Client: The target is a DUF1841 family protein from Pseudomonadaceae: MQEHDERDEDEGFAEAALIQAIENQLESGDPATAQAVYNKLTLVGHEREDTLRLMALVLAWEIRQMMREQRPFDRERYEQALRALPELPEDDDKSDLAEMPDQ

The starting nanobody, numbered sequentially along its chain, is: QVQLVESGGGMVQPGGSLRLSCAASGFSSFTYRLSWVRRAPGKGPEWVSTIRLIQPKISYAESVEGRFTISRDNAKNTLYLQMNSLKPEDTALYYCAKRDLFSLLPGSVYWGQGTQVTVSS

Structure prediction before any mutation:
């Protein structure tokens, strides 16, 4: 039996946690960029749930880069990617190689 | 529960073609990307191709561009790699991989068990 329950739980937990983090940014007004981007997207017709998911995907992207590069969260890079929404940032296609199990 | 099963490998002469399949199960989201990665005998893993499903985008390694084509059948939840103009250098164990774009933790990529492609005269 494969040990993939942790990954399934992590995916669901990660999405919910990322959405909550976006909601916290909007409530606190920090960064101000988050509210501005949320307003832009909803004004042009994106639903709230879709907007939060797009923003959460940007947050996930920056967190993965932070962890992969072992550097602090890059607020400027995060905010720049938020401002580019609805276009999502590109991931590094080769990044998954480091996670390949040994045979 | 995510399961990835590759098939379609085999032996073929240089210049030949094969189509690999990766049957995917156990996911309910379109916020992921699917990749083909290969490992040749005695070598480390080499990225081959990726398709991102949300805001679709396809990319290829330079060594295979123009010869290989990645595609997906949404109805069958199946990833394909059409391999044309095969060379002995393409001999490898080919894996499909899946990552959810919300996943943050190390070890969050799902891997199949691989299908062997052997190109020799």
């Amino acid at each position: 039996m494969q040990e993939h329950d942790e990954r399934d739980e992590d995916e669901g937990f990660a999405e919910a946690a990322l959405i909550q983090a976006i909601e916290n940014q909007l409530e606190s007004g920090d960064p101000a960029t988050a509210q501005a981007v949320y307003n832009k997207l909803t004004l042009v017709g994106h639903e709230r749930e879709d907007t939060l998911r797009l923003m959460a995907l940007v947050l996930a992207w920056e967190i993965r880069q932070m962890m992969r590069e072992q550097r602090p969260f890059d607020r400027e890079r995060y905010e720049q990617a938020l401002r580019a929404l609805p276009e999502l940032p590109e991931d590094d296609d080769k990044s998954d190689l480091a996670e390949m199990p040994d045979q | 529960q995510v399961q990835l099963v590759e098939s379609g490998g085999g032996m073929v002469q240089p210049g030949g073609s094969l189509r690999l399949s990766c049957a995917a199960s156990g996911f309910s989201s379109f916020t992921y990307r699917l990749s083909w990665v290969r490992r040749a005998p005695g070598k480390g893993p080499e990225w081959v191709s990726t398709i991102r499903l949300i805001q679709p985008k396809i990319s290829y390694a330079e060594s295979v561009e123009g010869r290989f084509t990645i595609s997906r059948d949404n109805a069958k939840n199946t990833l394909y790699l059409q391999m044309n103009s095969l060379k002995p250098e393409d001999t490898a164990l080919y894996y499909c991989a899946k990552r959810d774009l919300f996943s943050l933790l190390p070890g969050s990529v799902y891997w199949g068990q691989g299908t062997q492609v052997t190109v020799s005269s």

Consultant: Every structure and binding effect here is a computed estimate, presumably reasonable but not measured.

Client: Would you keep the L34→S + S108→G mutant or drop it?

Consultant: Drop it; predicted binding suffers. Binder position 34 has no stable target contact before or after. The backbone of S108 hydrogen-bonds to target E99, whereas glycine only grazes target R7 and E99. Either mutation could be responsible.

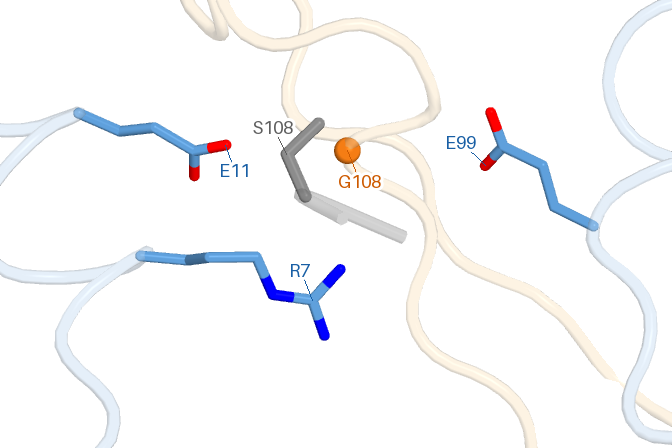
S108→G near target R7, E11 and E99, with the old side chain gray, the new one orange and target residues blue. The close-ups each come from a single predicted structure, whose polar contacts are dashed; a bond that most other predictions lack is treated as absent in the text.

Client: Which way does affinity move with I54→L + L105→F?

Consultant: Downward, in the prediction. Binder position 54, in CDR2, trades target L88 for L57, and position 105, in CDR3, trades target D10 for M67. Both new pairings look chemically reasonable, so the cost may lie elsewhere: binder W47 and K57 stop resting against target K94 and E90.

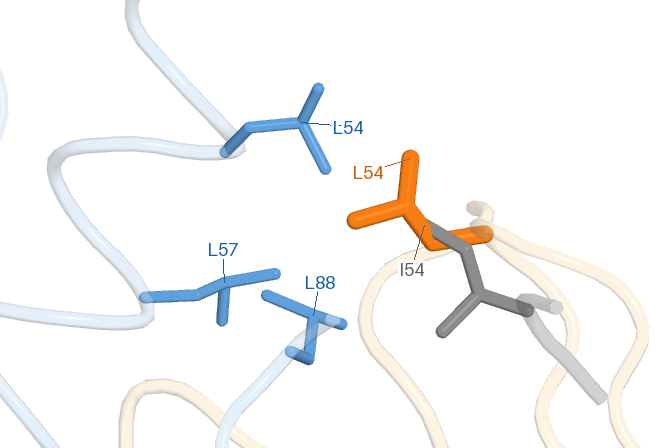
Binder I54→L beside target L54, L57 and L88.

Client: Might Q55→A + S108→G bind more poorly?

Consultant: Yes, poorer binding is expected. Binder Q55 hydrogen-bonds to the backbone of target P86 and L88; alanine still touches L88 but has no amide side chain for those bonds. Binder position 108 again loses its bond to target E99, so the blame cannot be apportioned.

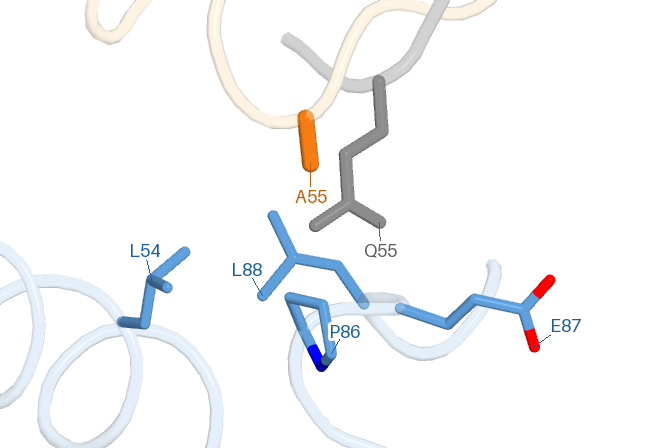
Q55→A beside target L54, P86, E87 and L88.

Client: Does L105→R retain less affinity than the parent?

Consultant: No, it is predicted to retain about the same. The leucine lies against target D10, while arginine merely brushes target E6 and M67, suggesting that this side chain contributes little. The parent stays unchanged.

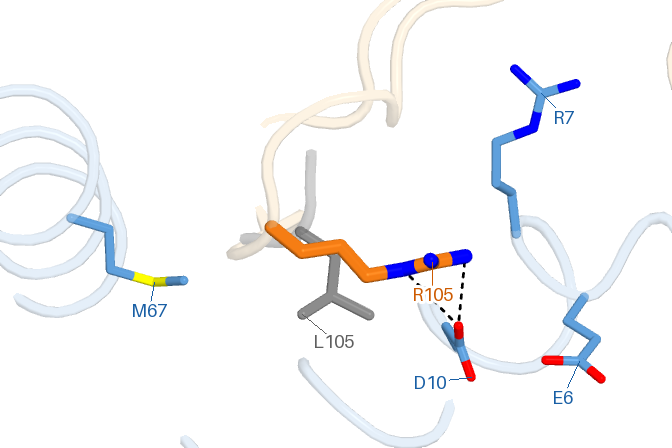
L105→R near target E6, R7, D10 and M67.

Client: Is L101→Y + L104→F one to keep?

Consultant: No; modelled binding weakens. Binder position 101 gives up its backbone hydrogen bond to target R64 and leans on target L57. At binder position 104, phenylalanine keeps target L18 and I63 but exchanges A60 for R64. The two rings together may be too bulky for CDR3 to sit as before.

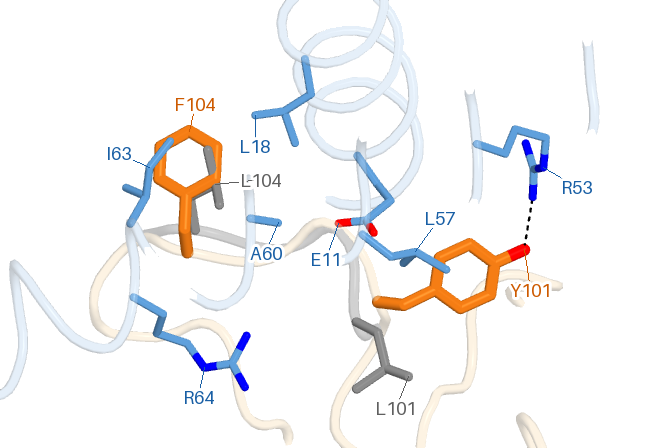
L101→Y + L104→F among target L18, L57, A60, I63 and R64.

Client: Where does F102→K take the affinity?

Consultant: Nowhere much; the prediction stays put, and so does the parent. Binder F102 lies across target E15, L18, R53, A56 and L57, whereas lysine forms a salt bridge with target E11. The pose shifts, bringing binder F30 onto target R53 and binder Y32 onto target L57 and L88, which may compensate.

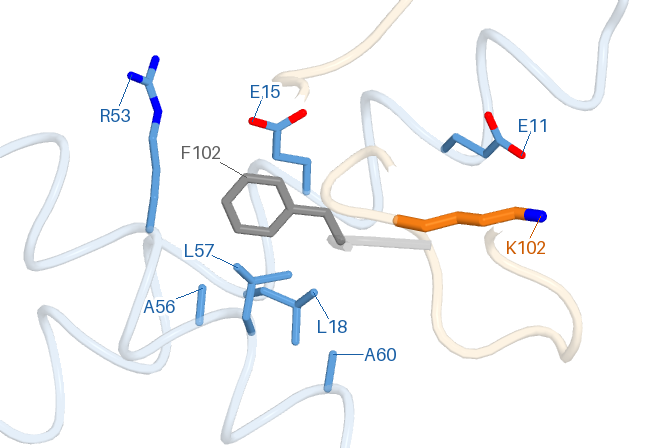
F102→K with target E11, E15, L18, R53, A56 and L57.

Client: Should I expect weaker binding from G107→E?

Consultant: No; predicted binding is similar, and the glycine stays. Its backbone bond to target E99 gives way to a carboxylate close to that same acid. New packing, of binder P106 on target E99 and binder R99 on target D96, perhaps offsets the repulsion.

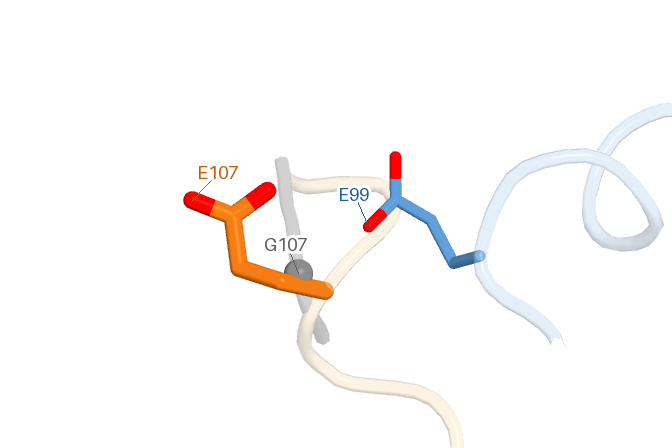
G107→E beside target E99.

Client: Does L104→T hold less affinity than the parent?

Consultant: No, it is predicted to hold more, and becomes the parent. Threonine stays against target A60 and I63 while letting go of L18. A smaller, more polar residue may suit this helical surface, though the contacts alone don't explain the gain.

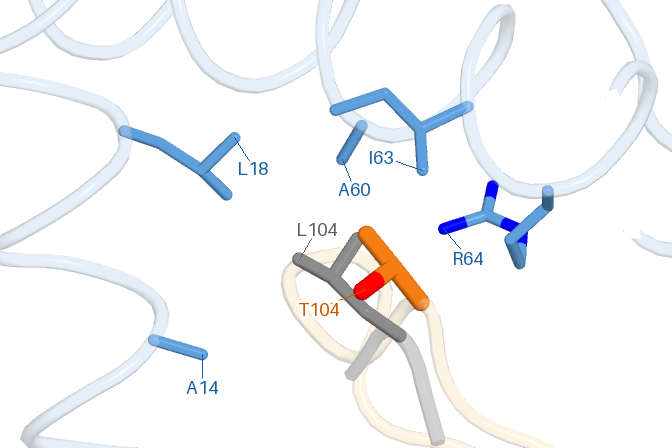
L104→T among target A14, L18, A60, I63 and R64.

Client: Would you keep or drop Q55→A + V109→F?

Consultant: Drop it; computed binding declines. Alanine again forfeits the bonds to the target backbone. Binder F109 lies on target D93 and D96, without valine's backbone bond to target R7 or its contact with E99. Binder R33 also changes salt-bridge partners, from target D96 to D91 and D92, so no single cause stands out.

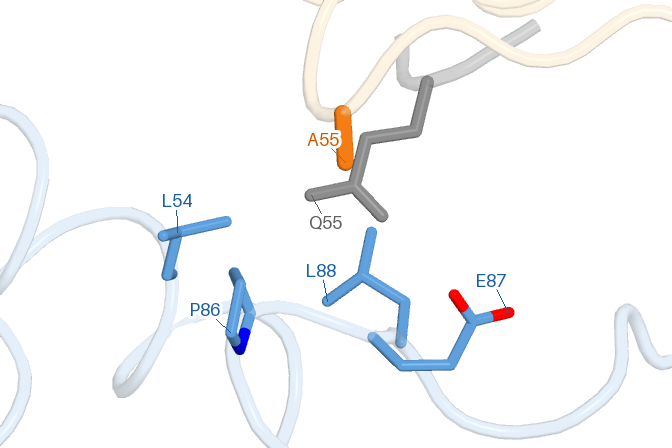
Q55→A near target L54, P86, E87 and L88.

Client: In which direction does R33→P + F102→R move affinity?

Consultant: Sharply downward, by prediction. In the parent, binder R33 bonds to target D92, S95 and D96, and binder F102 covers the patch around target L18 and L57. The mutant has no reliable modelled placement, so its contacts are unknown. Proline might distort CDR1, but the new arginine could also contribute.

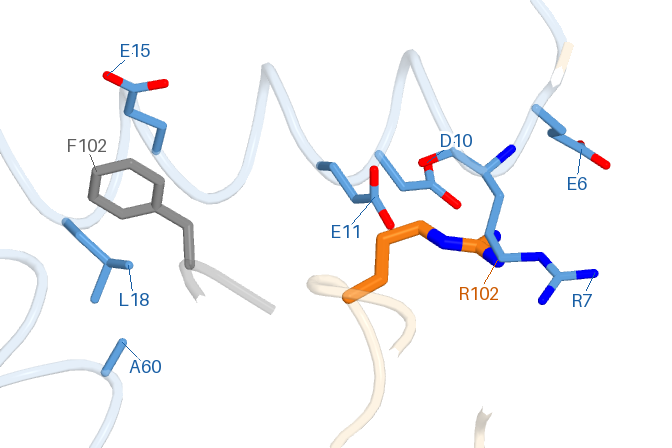
F102→R laid onto the parent's pose, near target E11, E15, L18 and A60.

Client: Might R33→H + P106→N be a poorer binder?

Consultant: Yes, that is the expectation. Histidine touches target D91 but lacks arginine's hydrogen bonds and salt bridge. Binder position 106 hardly reaches the target either way, although removing proline could loosen CDR3.

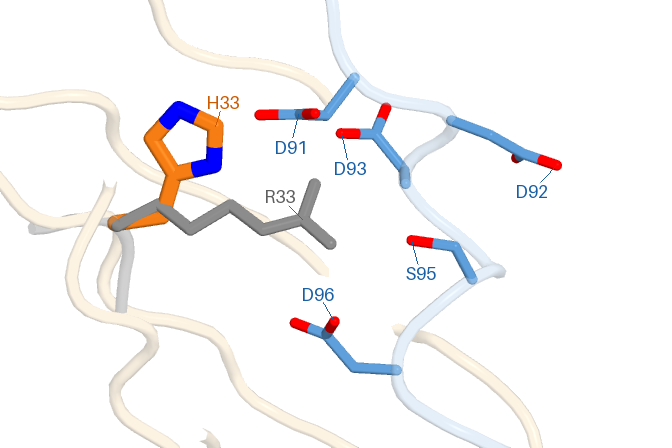
R33→H beside target D91, D92, D93, S95 and D96.

Client: Does I54→F + S59→Y give up affinity relative to the parent?

Consultant: No, modelled affinity is about level, and the parent stands. Binder F54 extends from target L88 to target L54 and L57, a natural hydrophobic match. Binder Y59 touches target E90 but loses serine's hydrogen bond to target D93. Gain and loss may cancel.

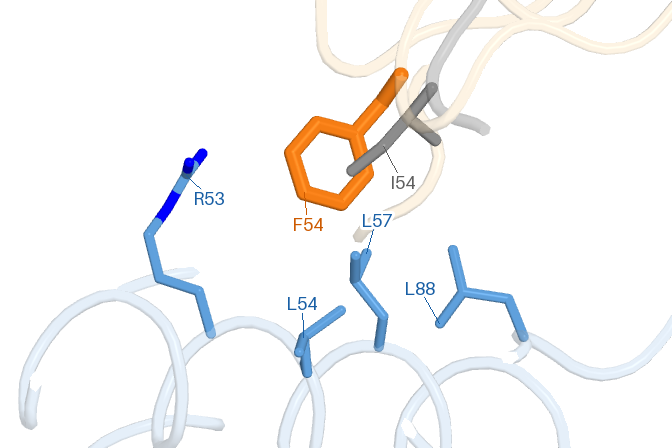
Binder I54→F among target R53, L54, L57 and L88.

Client: Keep or drop R33→T + L105→R?

Consultant: Keep it as the new parent; predicted binding improves. Neither new residue holds a lasting target contact, and R33's bonds disappear. Elsewhere, binder T50 meets target D93 and binder Y110 meets target D5. L105→R alone is neutral in the starting design, which points tentatively to T33, but the contacts offer no clear reason.

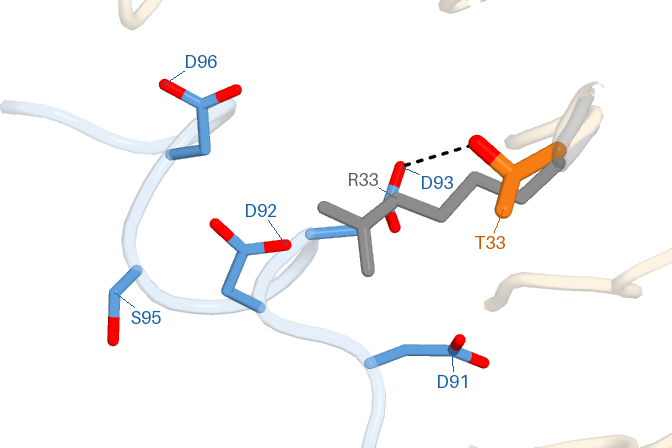
R33→T beside target D91, D92, D93, S95 and D96.

Client: How does affinity move with R99→N?

Consultant: It is predicted to fall. Binder R99 forms a salt bridge with target D96 and lies against target R64 despite their like charges. The shorter, neutral asparagine scarcely reaches D96, so length and positive charge probably matter here.

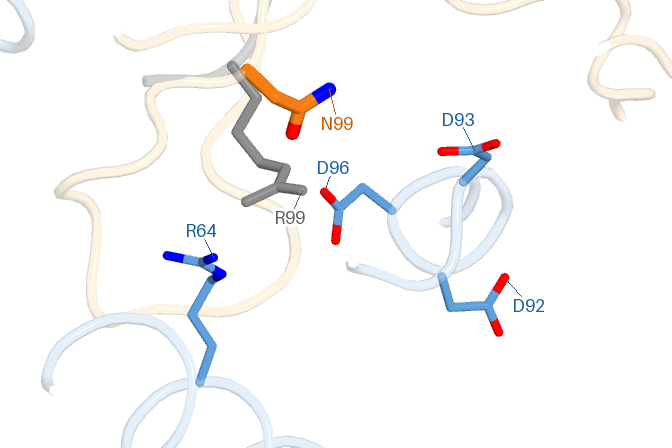
R99→N near target R64, D92, D93 and D96.

Client: Could Y110→I bind less well?

Consultant: No; binding is expected to be similar, and the tyrosine stays. Isoleucine keeps the contact with target R7 but loses the one with D5 and the hydrogen bonds to D8, which therefore seem dispensable.

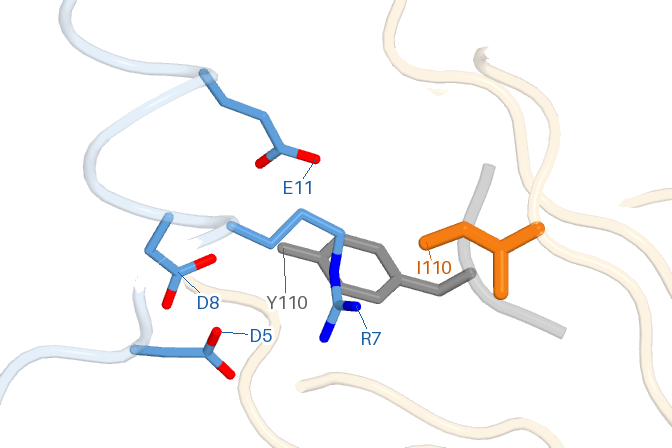
Y110→I beside target D5, R7, D8 and E11.

Client: Does T50→F + S108→T retain less affinity than the parent?

Consultant: Yes, less in the prediction. Binder T50 sits against target D93, which phenylalanine only skims, while position 108 remains at the fringe. Binder R52 and Q55 lose bonds to the backbone of target P89 and L88. The ring may disturb CDR2, though its effect isn't isolated.

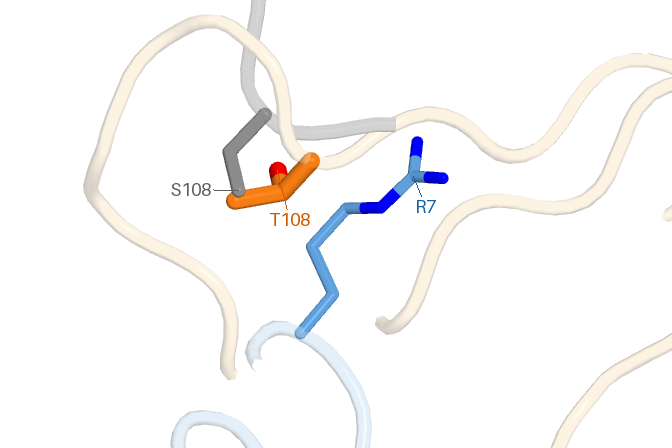
S108→T near target R7.

Client: Would you carry Q55→V + V109→F forward?

Consultant: Yes; computed binding improves. Binder V55 keeps hydrophobic contact with target L88 without glutamine's hydrogen bonds. Binder position 109 exchanges its backbone bond to target R7 for packing on target D93 and D96, and binder R52 and I54 settle onto target L88 and L57. V109→F fares worse alongside Q55→A, so valine may cover L88 better than alanine, but the parents differ too, and neither mutation earns sole credit.

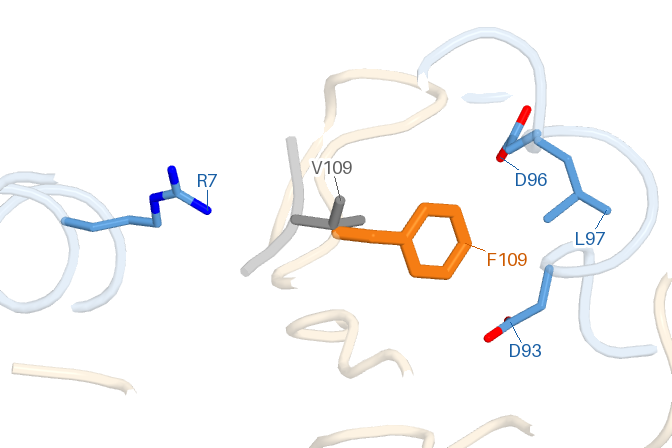
V109→F among target R7, D93, D96 and L97.

Client: Which design is best overall?

Consultant: The one carrying R33→T + Q55→V + L104→T + L105→R + V109→F, which has a confidently modelled interface and is predicted to bind far better than the start: QVQLVESGGGMVQPGGSLRLSCAASGFSSFTYTLSWVRRAPGKGPEWVSTIRLIVPKISYAESVEGRFTISRDNAKNTLYLQMNSLKPEDTALYYCAKRDLFSTRPGSFYWGQGTQVTVSS

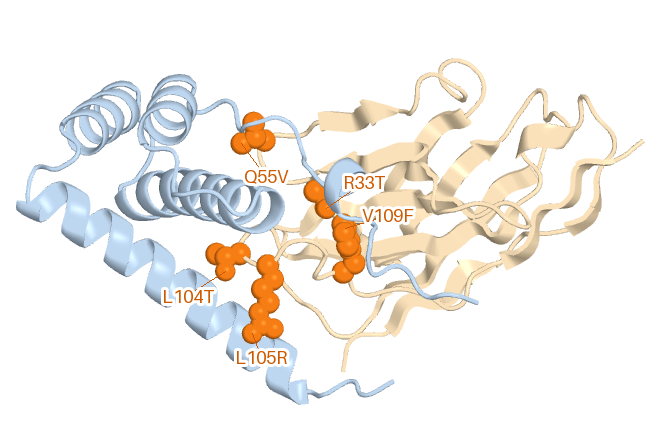
The whole final complex, with the target pale blue, the binder pale orange and the side chains that differ from the start as orange spheres.

Client: What does this target want from a binder?

Consultant: The predictions favor a long, positive side chain at binder position 99, where arginine ends up bridging target D92, D93 and D96. Around it, small polar T33 and S35 hydrogen-bond to target D93, and aromatic F109 lies on target D93 and D96.

On the target's helices, they favor threonine over leucine at binder position 104, against target A60 and I63. Binder F102 covers target L18 and L57, though lysine is tolerated with a shifted pose, and the CDR3 backbone bonds to target R64. Hydrophobic binder I54 and V55 meet target L57 and L88, while framework V37, P45, Y95 and W111 gather around target M100.

The predictions argue against short, neutral asparagine at binder position 99. Less certainly, since these mutations come in pairs, they also disfavor aromatic rings at 101 and 104 together, phenylalanine at 50, alanine at 55, glycine at 108 and especially proline at 33 with arginine at 102.